Designing a minibinder against the RWD domain of mouse RNF14

The target is the RWD domain of RNF14, an E3 ubiquitin-protein ligase from mouse. Its sequence is: DELLALASIYDADEFRKAESVQGGETRIYLDLPQNFKIFVSGNSNESLQNSGFEYTICFLPPLVLNFELPPDYPSSSPPSFTLSGKWLSPTQLSALCKHLDNLWEEHRGRVVLFAWMQFLKEETLTY

The starting binder is a helical miniprotein of 64 residues: SSREEFKALKKELREILKAIMNGAKIEDFDFDELEEKLKKHMSEEEARKFMEYFIRFAESLASN

A model of the two together, with the target as the first chain:
Amino acid sequence: DELLALASIYDADEFRKAESVQGGETRIYLDLPQNFKIFVSGNSNESLQNSGFEYTICFLPPLVLNFELPPDYPSSSPPSFTLSGKWLSPTQLSALCKHLDNLWEEHRGRVVLFAWMQFLKEETLTY
Amino acid sequence: SSREEFKALKKELREILKAIMNGAKIEDFDFDELEEKLKKHMSEEEARKFMEYFIRFAESLASN
């Protein structure tokens, strides 16, 4: 039920339930500070008329959380998980994972995936 | 656009869940209004079922 609820309140590119196991993958797209800019060269088969133009963009590659729910989740065990982020250091990823463990301890006996997803979305840039 | 409106509604639903996790009372939210908003994007039956599941999930997030 948790997985179906999450799939309904997140877009398909943010949350995907696995078909054959109790598990899935979530991609966490972070909110970037205003005026995050890149220099754009055309990346389609149509060259941009604005060659050499700066663009303001609002995204980084997402964090990816892969998880499986053990049979005794949420009563006794947390989800097993791996967390990936192409732009994060191993130290930052370790700190984020530690906080996920802390959130589980605060939620013990209750489902925790939504809390994990909200934390990752809102606080990752502070690490 | 209708797609962006639906995405904003999903975000609103997630903010409600976050508030409930932090101690907000489920009764303080107008779920009838939310169901009406959902009807713009799905059938009445689908919206009612969605809200039923959403409320049950919100209750599971509330502190015991």

The site joins two stretches of the target. One carries the nonpolar L4, A5, L6 and I9 among the acidic D1, E2, D11 and E14. The other includes R110, V111, F114, A115, Q118 and E122. The binder meets them with helices 1 and 3.

All structures and binding changes here are computed, and none is confirmed by measurement. Each design adds swaps to the incumbent, the best design so far. Residues belong to the binder unless marked as the target's.

Engineered into the starting binder, L13M, F57Y and S60A are predicted to preserve binding. On helix 3, F57 rests against target E2, A5 and L6. Tyrosine keeps these, reaches target V111 and F114, and hydrogen bonds to target E2 and the F114 backbone. A60 settles against target V111, while M13 only grazes target I9. The cost of burying a hydroxyl may offset the new bonds. The swaps are dropped.

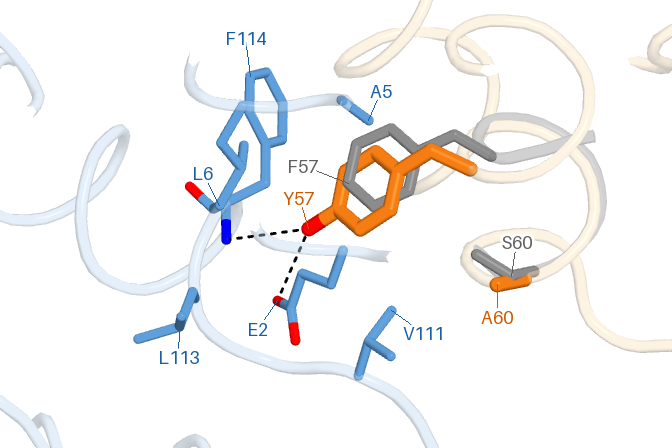
F57Y and S60A near target E2, A5, L6, V111 and F114, with old side chains gray, new ones orange and target residues blue. Each close-up shows one of several predicted models, with close polar atoms joined by dashes; the text goes by what most predictions agree on, which may be fewer bonds.

K10Y with S63Q, compared with the incumbent, is predicted to reduce affinity sharply. K10, on helix 1, lies along target I9 and forms a salt bridge with target D11, whereas the loop residue S63 merely brushes target R110. The variant cannot be placed reliably. Losing the lysine's charge is the likelier cause, though neither swap is tested alone.

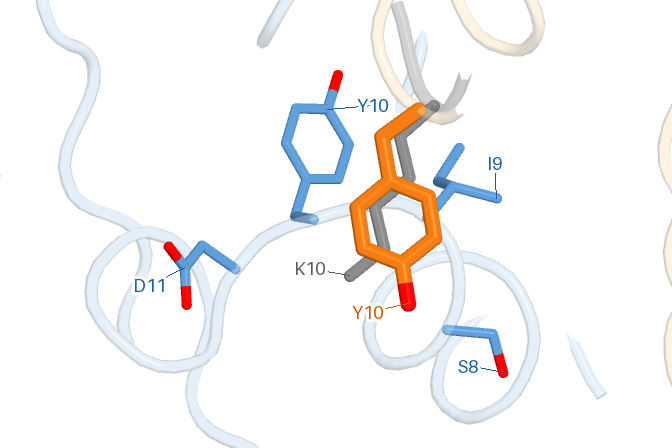
K10Y beside target S8, I9, Y10 and D11.

The prediction for K7R with F57Y is affinity-neutral. Arginine turns a simple contact between helix 1 and target D11 into a salt bridge, and Y57 repeats its earlier hydrogen bonds. Meanwhile L61 loses target F114. The added polar contacts bring no net gain, and the incumbent stays.

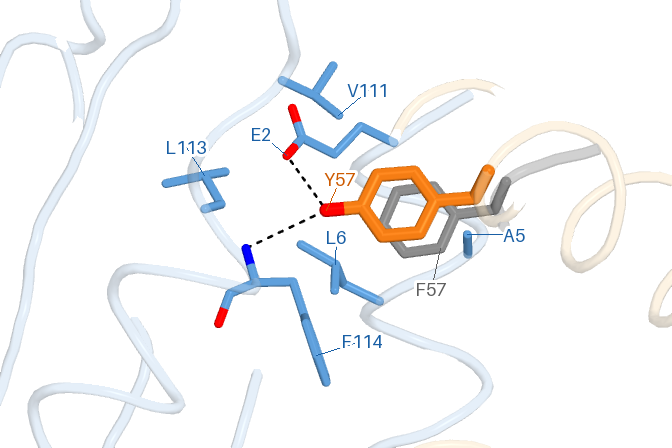
F57Y among target E2, A5, L6, V111 and F114.

Against the target, F57S, L61M and S63E make for a worse predicted binder. Serine is too short to cover the patch beneath the F57 ring and hardly reaches the target. M61 keeps target F114 and adds a backbone hydrogen bond to target R110, which E63 also contacts. These gains probably cannot repay the lost nonpolar packing.

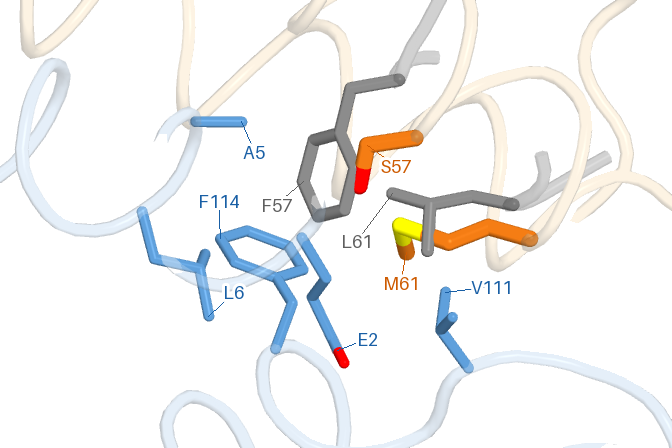
F57S and L61M with target E2, A5, L6, V111 and F114.

In the M21L, R56S variant, the binder's modelled hold on the target is slightly stronger. Leucine on helix 1 covers target F114 and A115 just as methionine does, while serine on helix 3 gives up a salt bridge to target D1. The contacts do not explain the gain, although the less flexible leucine may cost less to fix in place. This design becomes the incumbent.

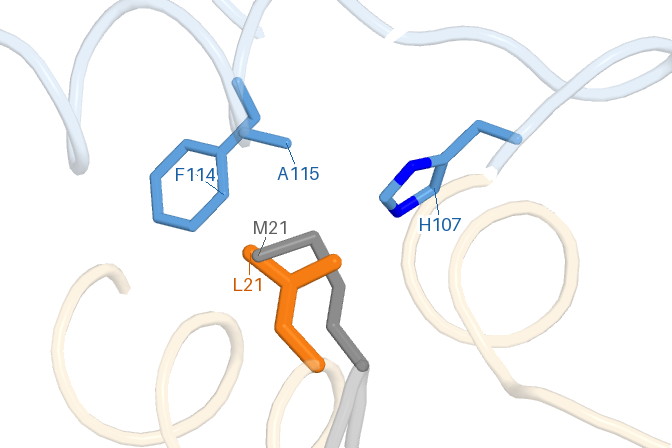
M21L beside target H107, F114 and A115.

The K10Y, F54Y and L61F swaps greatly reduce predicted affinity. In the incumbent, K10 pairs with target D11, F54 rests on target I9, and L61 skims target V111 and F114. No dependable complex emerges for the variant. K10Y is shared with the earlier large loss, which casts suspicion on it without clearing the bulkier helix 3 residues.

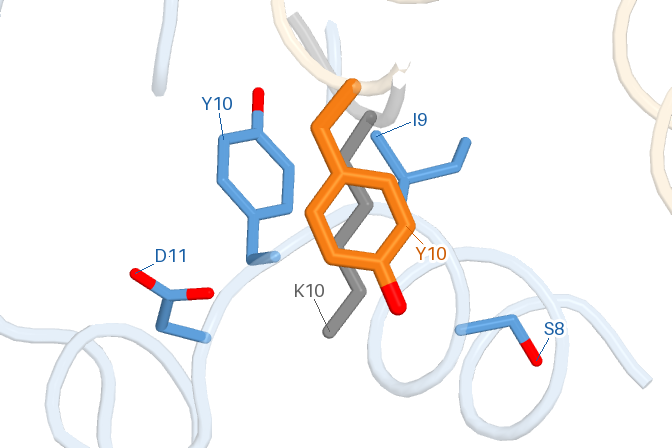
K10Y with target S8, I9, Y10 and D11.

Built into the incumbent, K7E and K18F are expected to loosen binding. Both lysines sit on helix 1 facing acids, K7 touching target D11 and K18 bridging to target E122. The new arrangement is uncertain, but glutamate could repel the aspartate, and phenylalanine cannot form a salt bridge.

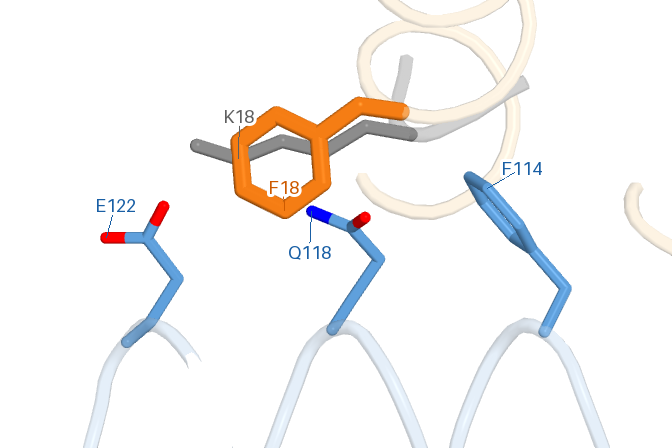
K18F near target F114, Q118 and E122.

L17F with E59W, compared with the incumbent, is predicted to reduce affinity. F17 keeps leucine's contact with target F114 and adds target I9, but along the same helix K7, R14 and K18 lose packing against target D11, F114 and E122, respectively. The larger ring may shift helix 1. On helix 3, W59 finds no lasting partner where glutamate grazes target R110.

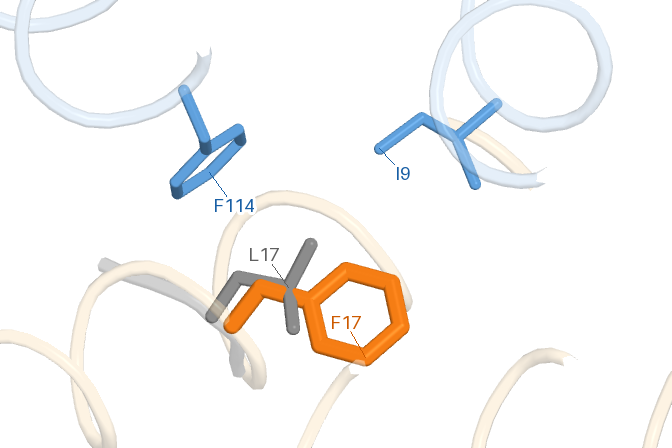
L17F with target I9 and F114.

The prediction for F57R with S60A is strongly affinity-reducing. Arginine brings a charge to the position covering target A5 and L6, and the binder no longer docks convincingly. Since S60A also appears in a neutral design, F57R is the likelier cause, despite the acidic target E2 nearby.

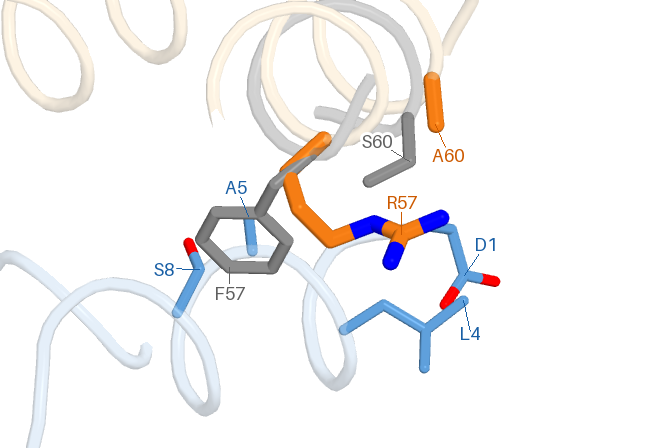
F57R and S60A with target D1, L4, A5 and S8, the old binder laid onto the new pose.

Against the target, L13I and R14V make for a worse predicted binder. Position 13 contacts target I9 with either side chain. Valine at 14 still meets target Y10 and F114, but loses arginine's packing on target I9 and its hydrogen bond to that residue's backbone. Other helix 1 contacts rearrange too. Lost reach may matter, as may placing two beta-branched residues together in a helix.

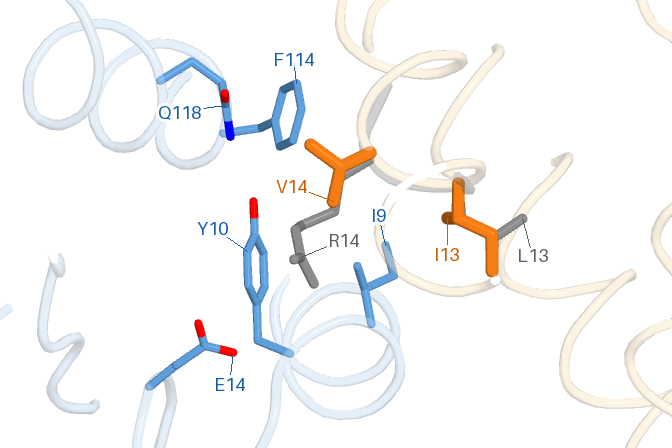
R14V and L13I among target I9, Y10, E14, F114 and Q118.

In the K18N, S60D variant, the modelled hold on the target is essentially unchanged. Asparagine replaces the salt bridge to target E122 with a hydrogen bond and lies against target F114 and Q118, suggesting that a neutral polar group can serve here. D60, like serine, only brushes target R110, and R14 gains a salt bridge to target E14. Neither swap is kept.

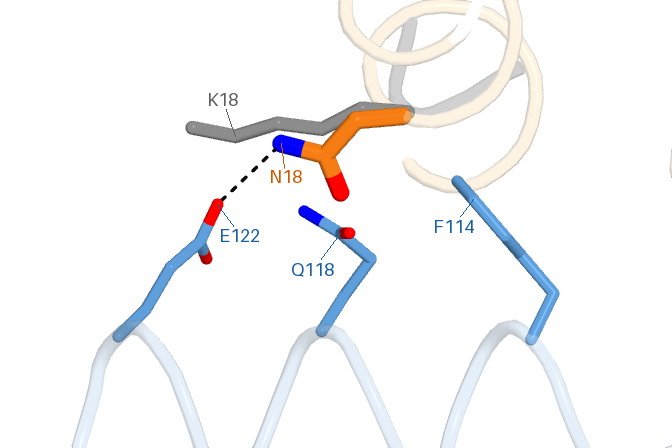
K18N beside target F114, Q118 and E122.

The K7H and L17Y swaps reduce computed affinity. They replace the lysine beside target D11 and the leucine on target F114, and the resulting pose is too uncertain to read. Both aromatic replacements of L17 accompany losses, hinting at limited room, though each comes with another swap.

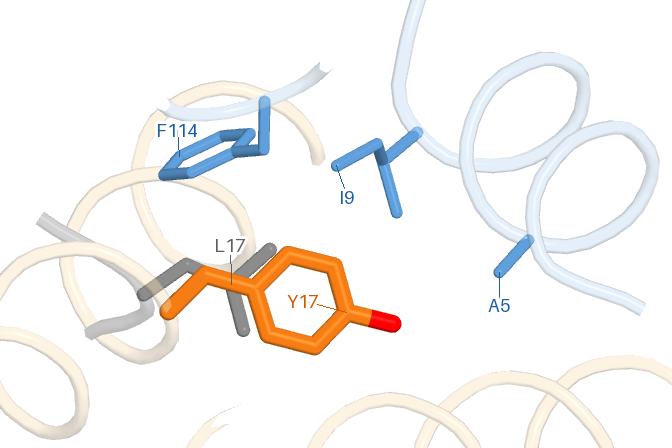
L17Y near target A5, I9 and F114.

Engineered into the incumbent, F54I, A62Y and N64Y are predicted to loosen binding. I54 still meets target I9, Y62 keeps the backbone hydrogen bond to target R110, and Y64 loses a faint contact with that arginine. On helix 1, K7, L13 and R14 lose some packing while L17 and K18 gain some. Perhaps the F54 ring helps seat both helices around target I9.

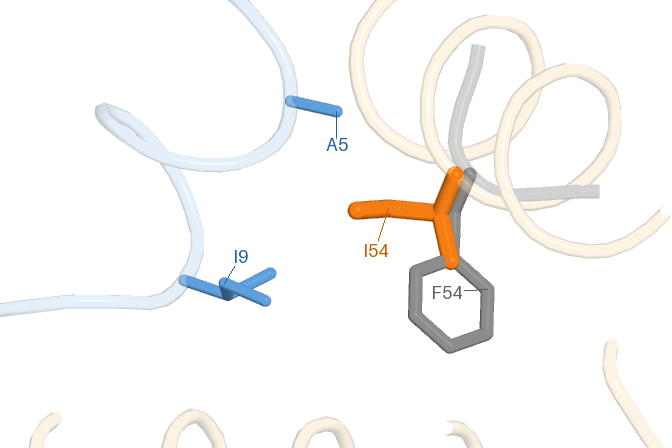
F54I with target A5 and I9.

E33Y, Y53N and S60A, compared with the incumbent, are predicted to enhance affinity. On helix 3, Y53 has no steady partner, whereas asparagine hydrogen bonds to the backbone of target D1 and rests on target A5. A60 fits against target V111, a nonpolar neighbour suited to its methyl group, although A62 loses its bond to target R110. Position 33, on helix 2, makes no stable contact either way. The helix 3 changes plausibly explain the gain, and all three swaps carry forward.

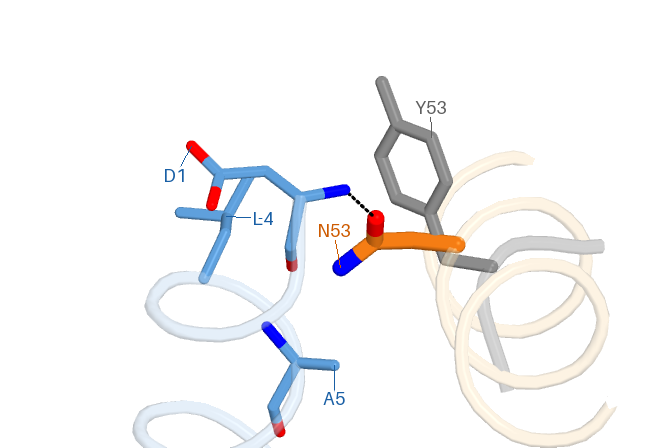
Y53N beside target D1, L4 and A5.

The prediction for N53I, F57L and A62D is slightly affinity-enhancing. Isoleucine trades the hydrogen bond to target D1 for nonpolar contact spanning target L4 and A5. L57 keeps target A5 and L6 but gives up the ring's contacts with target E2, V111 and F114. Position 62 still just grazes target R110. A better fit along the target's first helix may outweigh the lost reach, and this design becomes the incumbent.

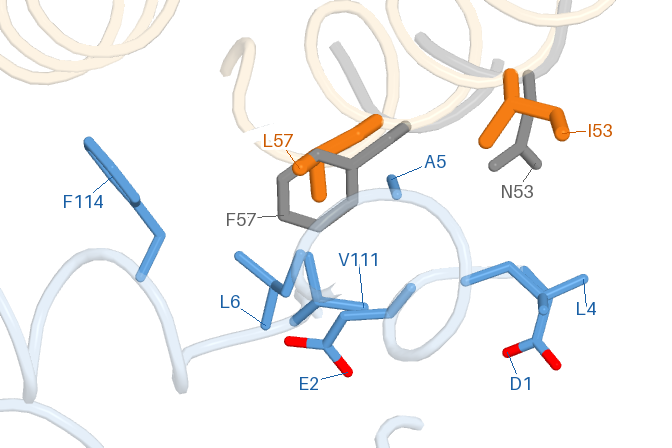
F57L and N53I among target E2, L4, A5, L6, V111 and F114.

Against the target, K10M, F50N and L61Q make for a far worse predicted binder. Methionine cannot keep the salt bridge to target D11, and polar amides replace both F50, on target S8 and I9, and L61, on target V111 and F114. With no trustworthy pose, the loss cannot be divided among them.

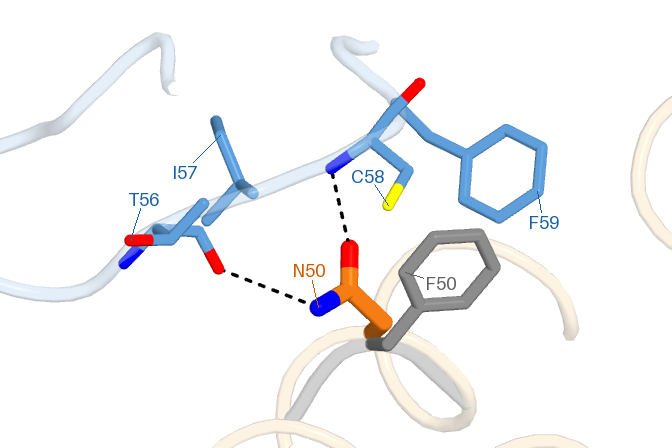
F50N with target T56, I57, C58 and F59, the old binder laid onto the new pose.

In the L13M, I53R, L57R variant, the modelled hold on the target is much weaker. L13 normally contacts target I9, while I53 and L57 cover target L4, A5 and L6. The new placement is unreliable. L13M appears earlier in a neutral design, so the probable cause is charge on a nonpolar patch, echoing F57R.

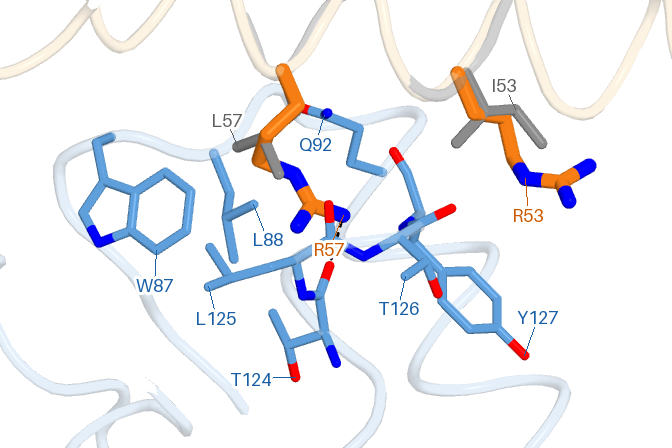
L57R and I53R with target W87, L88, Q92 and Y127, the old binder laid onto the new pose.

The K18R, A60E and L61S swaps reduce predicted affinity. Arginine preserves the salt bridge to target E122, and E60 leans on target V111. Serine at 61, however, loses target F114 and scarcely reaches target V111, while R14 also slips off target F114. Uncovering this hydrophobic surface seems the main cost, though a glutamate beside it may contribute.

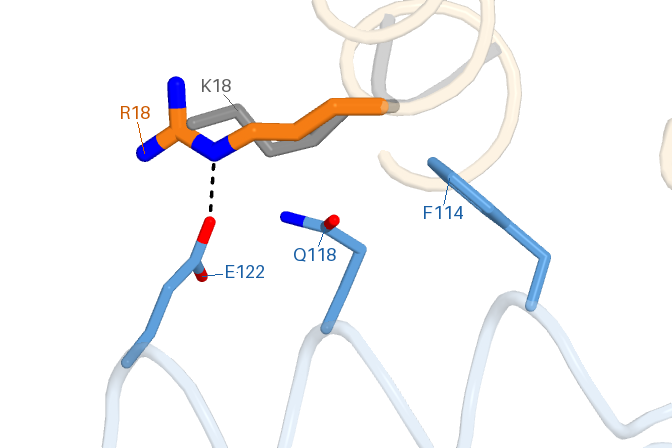
K18R beside target F114, Q118 and E122.

The best design overall carries M21L, E33Y, Y53I, R56S, F57L, S60A and A62D relative to the start: SSREEFKALKKELREILKAILNGAKIEDFDFDYLEEKLKKHMSEEEARKFMEIFISLAEALDSN

It is predicted to bind far better than the starting binder, and its interface is modelled with moderate confidence.

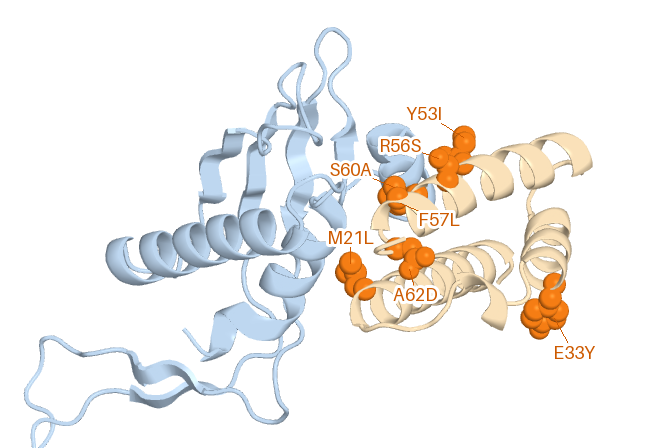
The whole final complex, with the target pale blue, the binder pale orange and side chains that differ from the start as orange spheres.

The predictions favor a nonpolar centre with polar partners for the target's acidic edge, although the grouped swaps leave each position's role an inference. On helix 3, they favor I53 and L57 over target L4, A5 and L6, phenylalanines at 50 and 54 around target I9, a small A60, and L61 on target V111 and F114. On helix 1, leucines at 13, 17 and 21 cover target I9, F114 and A115. Beside them, the preference is for positive residues at 7 and 10 near target D11, R14 reaching the backbone of target I9, and a positive or hydrogen-bonding residue at 18 for target E122.

The changes to avoid most are replacing K10 and putting arginine at 57, which accompany large predicted losses wherever tried. The predictions also disfavor designs with serine at 57 or 61, an aromatic ring at 17, valine at 14 or an acid at 7.